Scientist: An isoleucine ringed by charged residues stands out at this site on aminoglycoside 6-adenylyltransferase from Bacilli. The target sequence is: MRTEEEMFHLILDTAKNDSRVLAVGLTGSRTNQRVPKDGFQDYDIVYIVESVDEFVSDQNWIDQFGLRLIMQTPENMVLFPPTGNGKFTYLMLFEDGNRIDLTLCPKELADTWNEGDGLAEILLDKQQLLPVLAKATDQEYWIKCPTQEEFSDCCNEFWWVSTYVVKGLCRNELFYAADHLNEICRKELLRLLSWQVGSDHGYHFSVGKNYKYLPNYLDKEHYQALLKTLDLSSISSAWEALVSLQEQFDDYAQVFSKCSNLIYDHQTAKKVMHYTTDFC

The starting design is a 68-residue minibinder: MSELEQLEEQFRELQRKVASQAGSNAELDRQIEALARKLYRYANNTPDTAGAEEMIDILRYAQRRLPW

Computed backbone of the complex, before any changes:
């Protein structure tokens, strides 16, 4: 497995040795000093180039980054149509386990290659094309204390969509029920949990994309209770998961509302839990 | 203008914002999530869901690509 040093040498040397590459930017978690480093972090690289089409028309140039296990080129996809912004991205997983997400950005877009994103760093700028960047920061991703309206909407969405899960389970539509539970109800619970963690720890940090660091802040019992709700392999296990998520949401919402001086509609929660058990 | 036509208009505007990087990745992530949830709710309340489901799929694909 190539090391971080070897990977950056490859990325930068490729750019230095090709006069058509004018600058190199780095984005994402490798710019964030507040997150742990590991071998699974992507190399989110932007090449500012003279002409995107010159690279894309040459199907072999990309092979110099290594032997790929799999590649995706989103701008070539039909199922997820591209927006046609002039950029072209190679999403590459190599056989050694490294991943490079390489975006070719035309020089005409150099001024806005990372517009407004705090997780960005300039690695190479041959012609001084790129704007000067402040030090990389994840501040825009920090947990923010909710307003009363945001808290109320989170709660309403959770309880409302949980009745769709009841409908799906009553109809033996396991995929429909699991989709609503995971796509909506679980995400609202994880949002609420992130607010509680923010309240406990001061609201000046991120729990990461898709709540990936949230378990670091949960005690073992709460984490295990959440994990048990991932078993959606049968109608019976999905009923158990739904009831458990409803109980967890109600408990967390009551605690969070009290410590944050917010109003929680516990009466609606009790009504929906009763409605749920009538069908269970 | 129908509710679906209004949602389609919002979808096209958000696609343009993502393509032009008109905002931070955090802001774009929040806007994608919000519109995807509107489309999900629309699909749950109508018998003809194919257009909304297609837009959700496109938005989720774009959201996964945001580096952060």

Colleague: That is the target's Ile184, which meets the binder's second helix. All structures and outcomes here are computed, and none is confirmed by experiment. Each variant is built on and compared with the reference, the best design so far.

Scientist: The binder's Tyr40 lies against target Ile184 and Glu183 and hydrogen-bonds to Asp179 and His180. What happens to binding with Tyr40Arg?

Colleague: Predicted binding stays put, so the reference stands. Arginine still touches Ile184 and forms a salt bridge with Asp179, perhaps offsetting the lost His180 and Glu183 contacts.

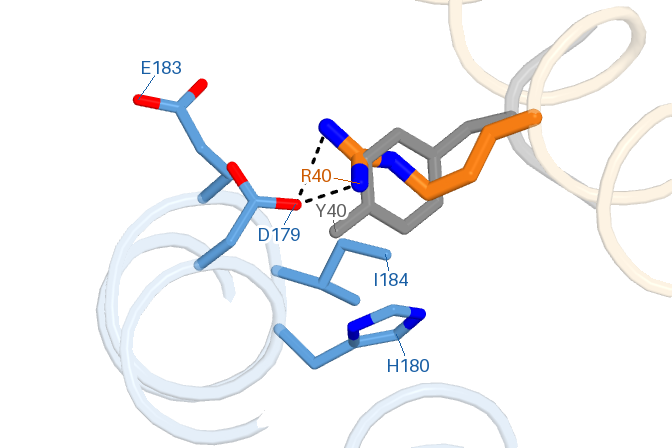
Tyr40Arg, with the old side chain gray, the new one orange, and target Asp179, His180, Glu183 and Ile184 blue. In every panel, a dashed line is a polar contact in that particular model; a bond that most other predictions lack is treated as absent in the text.

Scientist: The binder's loop residue Ser24 hydrogen-bonds to target Glu140. Its Asn44, in the second helix, touches target Tyr164 and hydrogen-bonds to His180. Will Ser24Thr+Asn44Met let it engage more strongly?

Colleague: No, less strongly in the prediction. No reliable pose emerges. Methionine cannot replace asparagine's hydrogen bonding, but either substitution could be responsible.

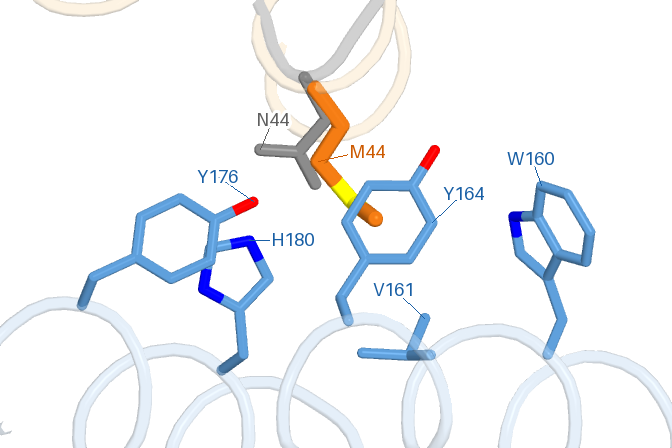
Asn44Met laid onto the reference pose, near target Tyr164, Tyr176 and His180.

Scientist: Arg37, in the binder's second helix, pairs with target Glu157 and Glu188 and rests on Ile184. Arg65, in its third, pairs with target Glu75, touches Pro74 and hydrogen-bonds to Thr89. Is Arg37His+Arg65Ala a gain or a loss?

Colleague: Seemingly a loss, as modelled. The binder's placement becomes uncertain, plausibly because neither alanine nor a mostly neutral histidine can sustain those salt bridges.

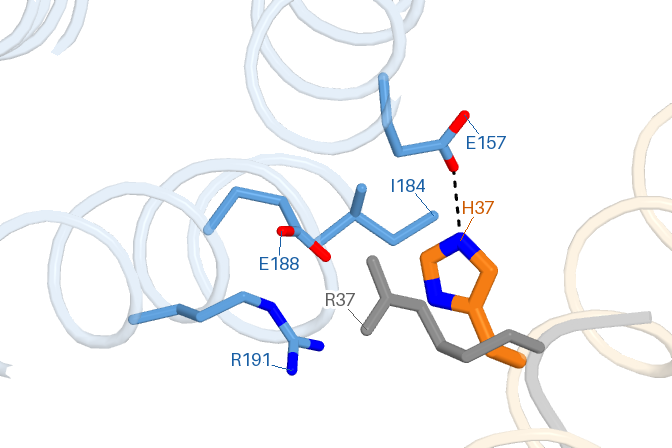
Arg37His beside target Glu157, Ile184, Glu188 and Arg191.

Scientist: The binder's second-helix Asn45 hydrogen-bonds to target Tyr164, and Leu66, in its tail, has a backbone hydrogen bond with target Lys209. Is it true that Asn45Phe+Leu66Ser binds more poorly?

Colleague: Yes, that is the prediction. Phenylalanine's side chain cannot keep the hydrogen bond to Tyr164, which may matter, but the pose is doubtful and the substitutions' effects cannot be separated.

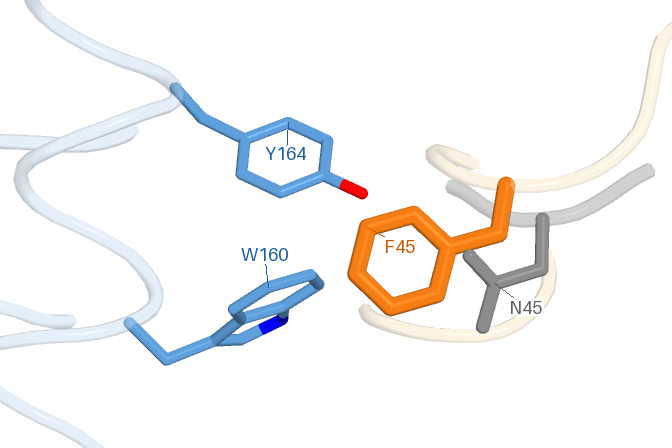
Asn45Phe beside target Trp160 and Tyr164.

Scientist: Glu33, in the binder's second helix, only grazes target Lys187. Does Glu33Leu make the binder less sticky?

Colleague: Yes, it is predicted to be far less sticky, with no dependable pose. So slight a contact doesn't explain that. Possibly glutamate helps balance the positive charges nearby.

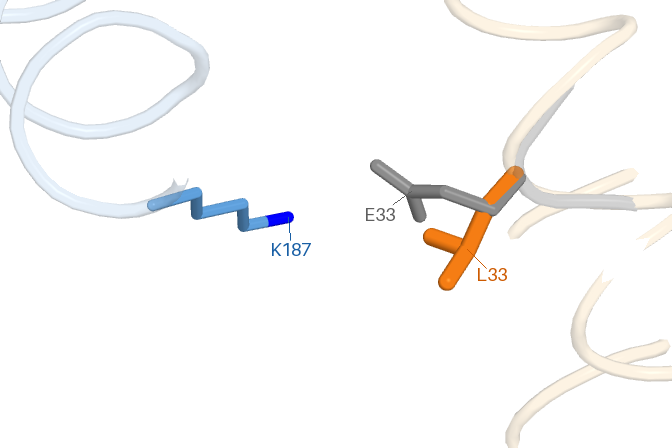
Glu33Leu laid onto the reference pose, near target Lys187.

Scientist: Back to the binder's Arg65, against target Pro74, Glu75 and Thr89. What does Arg65Tyr do to binding?

Colleague: Computed binding decreases sharply. The new contacts are unclear, but this lone substitution suggests that a neutral ring cannot replace a flexible, positive partner for Glu75.

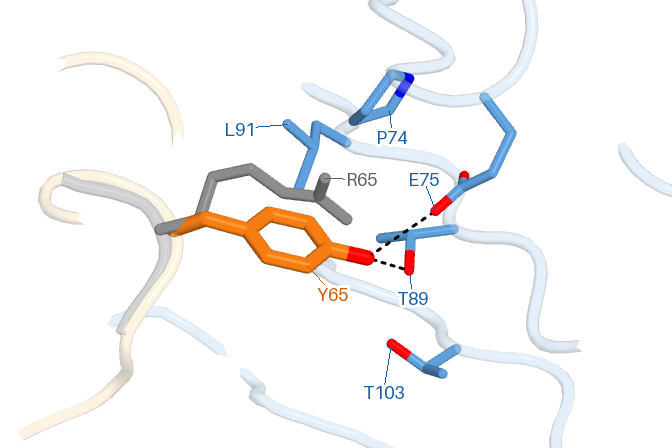
Arg65Tyr among target Pro74, Glu75, Thr89 and Leu91.

Scientist: The binder's loop residue Gln21 brushes target Lys87 and Glu115. Will Gln21Glu engage the target more strongly?

Colleague: No, about as strongly, by prediction. Glutamate gains a salt bridge with Lys87, but water may compete for both charges, leaving little benefit. The starting design remains the reference.

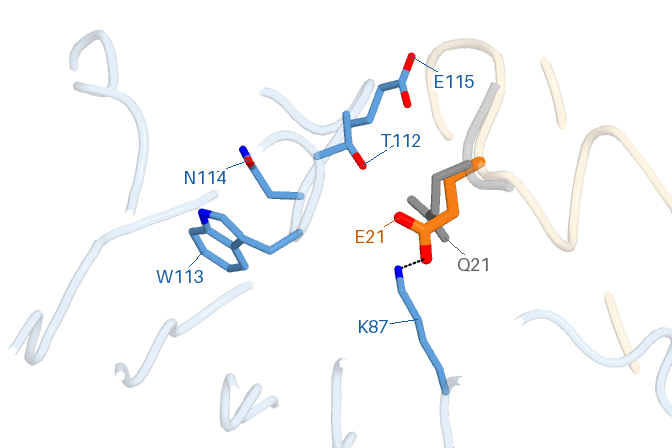
Gln21Glu near target Lys87 and Glu115.

Scientist: The binder's Asn44 sits against target Tyr164 and His180, while its third-helix Arg64 has only a backbone hydrogen bond with target Lys209. Is Asn44Asp+Arg64Trp a gain or a loss?

Colleague: A large predicted gain, and this becomes the reference. Aspartate keeps asparagine's contacts and adds a hydrogen bond to target Tyr176. Tryptophan keeps the backbone bond and settles against target Leu91. A charged hydrogen-bond acceptor and added nonpolar packing could both help, though neither can be credited alone. A few contacts disappear elsewhere, including binder Tyr40's hydrogen bond to target His180.

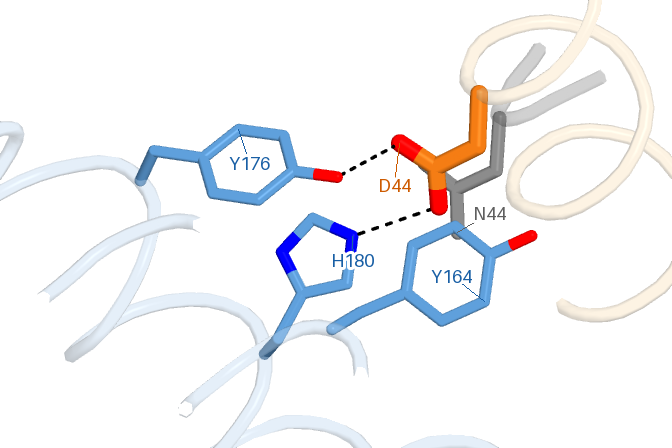
Asn44Asp beside target Tyr164, Tyr176 and His180.

Scientist: Ala19, in the binder's first helix, touches target Thr83, and its Arg65 still pairs with target Glu75. Does Ala19Leu+Arg65Ser bind more poorly than the new reference?

Colleague: Yes, it is expected to. Leucine spreads over target Thr83, Gly84 and Asn85, but serine finds no lasting partner, and binder Trp64 leaves target Leu91. Those losses probably outweigh any added packing, consistent with the other Arg65 variants.

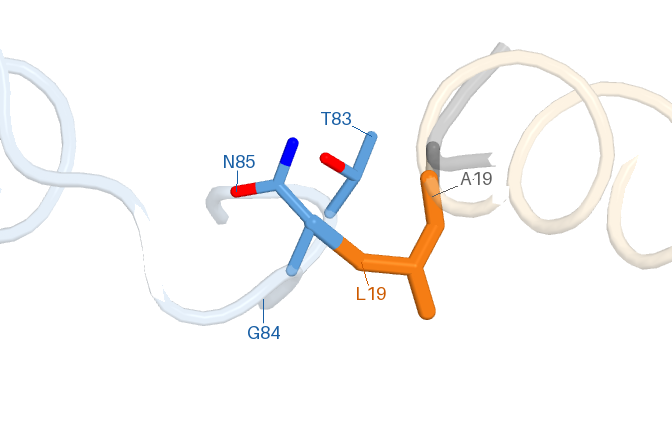
Ala19Leu beside target Thr83, Gly84 and Asn85.

Scientist: The binder's third-helix Gln63 and nearby Leu66 both have backbone hydrogen bonds with target Lys209. Is Gln63Glu+Leu66Trp less sticky?

Colleague: Yes, less sticky as modelled. Both backbone bonds survive, but binder Trp64 loses target Leu91, and binder Glu33 trades target Lys187 for Arg191, approaching the like-charged Glu188. These indirect changes may be the cost, despite a new salt bridge from binder Arg60 to target Asp179.

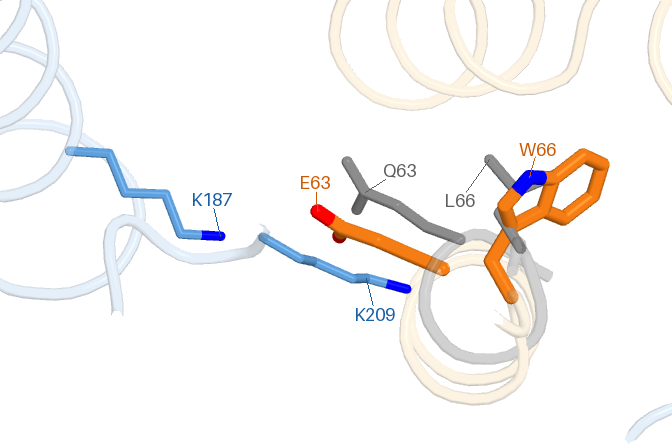
Gln63Glu+Leu66Trp near target Lys187 and Lys209.

Scientist: The binder's Arg37 bridges target Glu157 and Glu188, though it also lies near the positive Arg191. What happens with Arg37Thr?

Colleague: Predicted binding decreases greatly, and the pose is unresolved. Threonine, like histidine earlier, probably lacks the reach and charge to serve both glutamates.

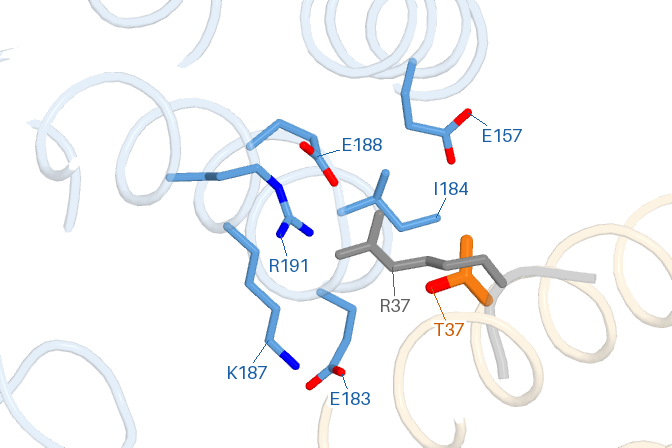
Arg37Thr among target Glu157, Ile184, Glu188 and Arg191.

Scientist: In this reference, binder Ser24 only skims target Glu140. Will Ser24Asp engage more strongly?

Colleague: No, far less strongly in the prediction. Aspartate puts a negative charge beside Glu140, and repulsion may be why the binder shifts. Its Ala26, Arg37 and Asp44 lose their packing against target Glu140, Ile184 and His180, respectively.

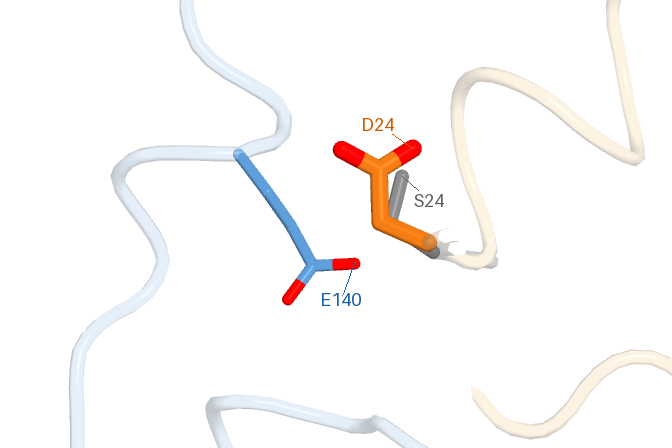
Ser24Asp beside target Glu140.

Scientist: Gln15, in the binder's first helix, rests against target Thr83. Is Gln15Arg a gain or a loss?

Colleague: A computed gain, carried forward into the reference. Arginine hydrogen-bonds to the backbone of target Pro81 and Pro82. Its length and hydrogen-bond donors likely suit that loop's carbonyl oxygens.

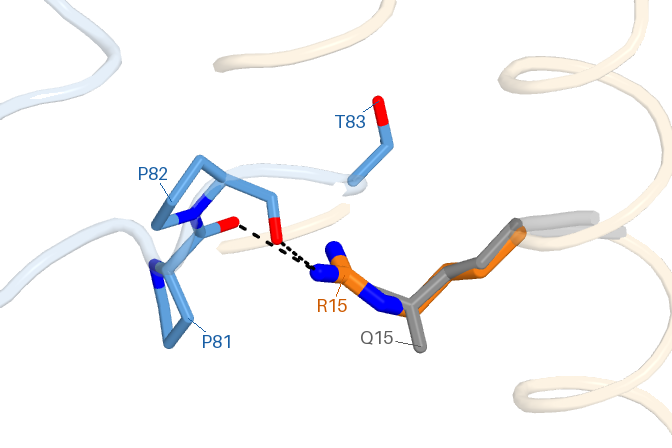
Gln15Arg beside target Pro81, Pro82 and Thr83.

Scientist: Binder Ser24 still makes only glancing contact with target Glu140. Does Ser24Thr on its own bind more poorly?

Colleague: Yes, predicted binding is weaker. Threonine touches Glu140 just as lightly, so the contacts don't explain it. Together with the aspartate result, it hints that this loop position tolerates larger side chains poorly, with negative charge an added burden.

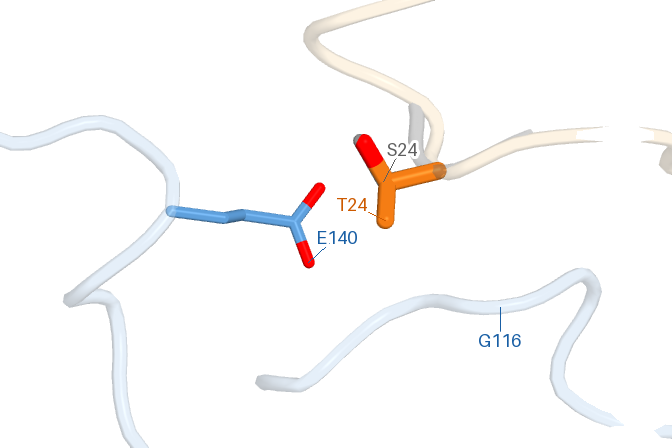
Ser24Thr near target Gly116 and Glu140.

Scientist: Binder Ala19 lies against target Thr83, and binder Asn45 now just brushes target Tyr164. Does Ala19Gly+Asn45Gly make it less sticky?

Colleague: Yes, far less sticky, as computed. Gly19 scarcely reaches target Thr83 and Asn85, Gly45 has no persistent contact, and binder Gln21 loses a hydrogen bond to the backbone of target Glu115. Glycine removes packing surface and may loosen both helices, though each substitution's share is unknown.

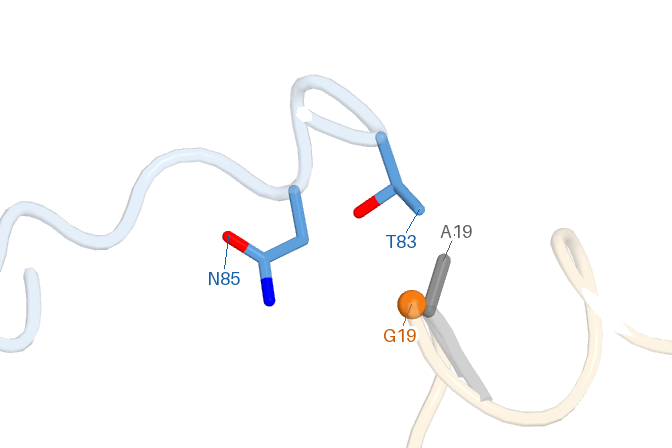
Ala19Gly near target Thr83 and Asn85.

Scientist: Which design comes out best overall?

Colleague: Gln15Arg+Asn44Asp+Arg64Trp, predicted to bind far better than the start, with a confidently modelled interface. Its sequence is: MSELEQLEEQFRELRRKVASQAGSNAELDRQIEALARKLYRYADNTPDTAGAEEMIDILRYAQWRLPW

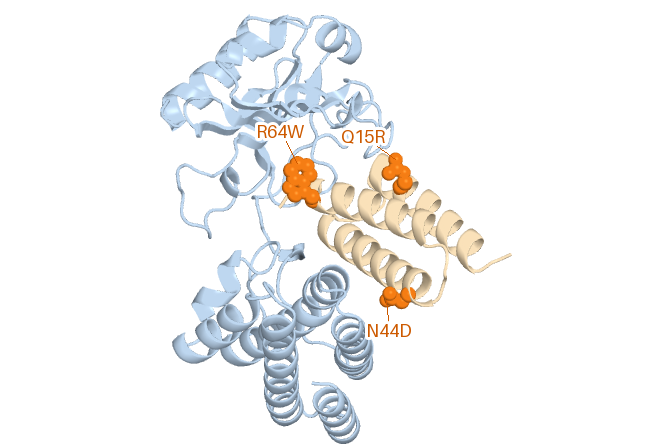
The final complex, with the target pale blue, the binder pale orange, and the Gln15Arg, Asn44Asp and Arg64Trp side chains as orange spheres.

Scientist: So what does this target want from a binder?

Colleague: The predictions favor long, positive side chains on all three binder helices: Arg15 at the backbone of target Pro81 and Pro82, Arg37 between target Glu157 and Glu188, and Arg65 beside target Glu75. As a pair, they favor an acceptor, Asp44, facing target Tyr176 and His180, and a large aromatic, Trp64, against target Leu91. They also favor keeping the binder's acidic Glu33 near target Lys187 and its small Ser24 near target Glu140.

Binder position 40 appears to accept tyrosine or arginine, and position 21 glutamine or glutamate. The predictions argue against replacing Arg37 or Arg65, putting leucine at 33, enlarging position 24 or making it acidic, and placing glycines at 19 and 45 together. Extra bulk at 19 or 66 appears only alongside other substitutions, in variants that lose the contact with target Leu91 and are predicted to bind less well.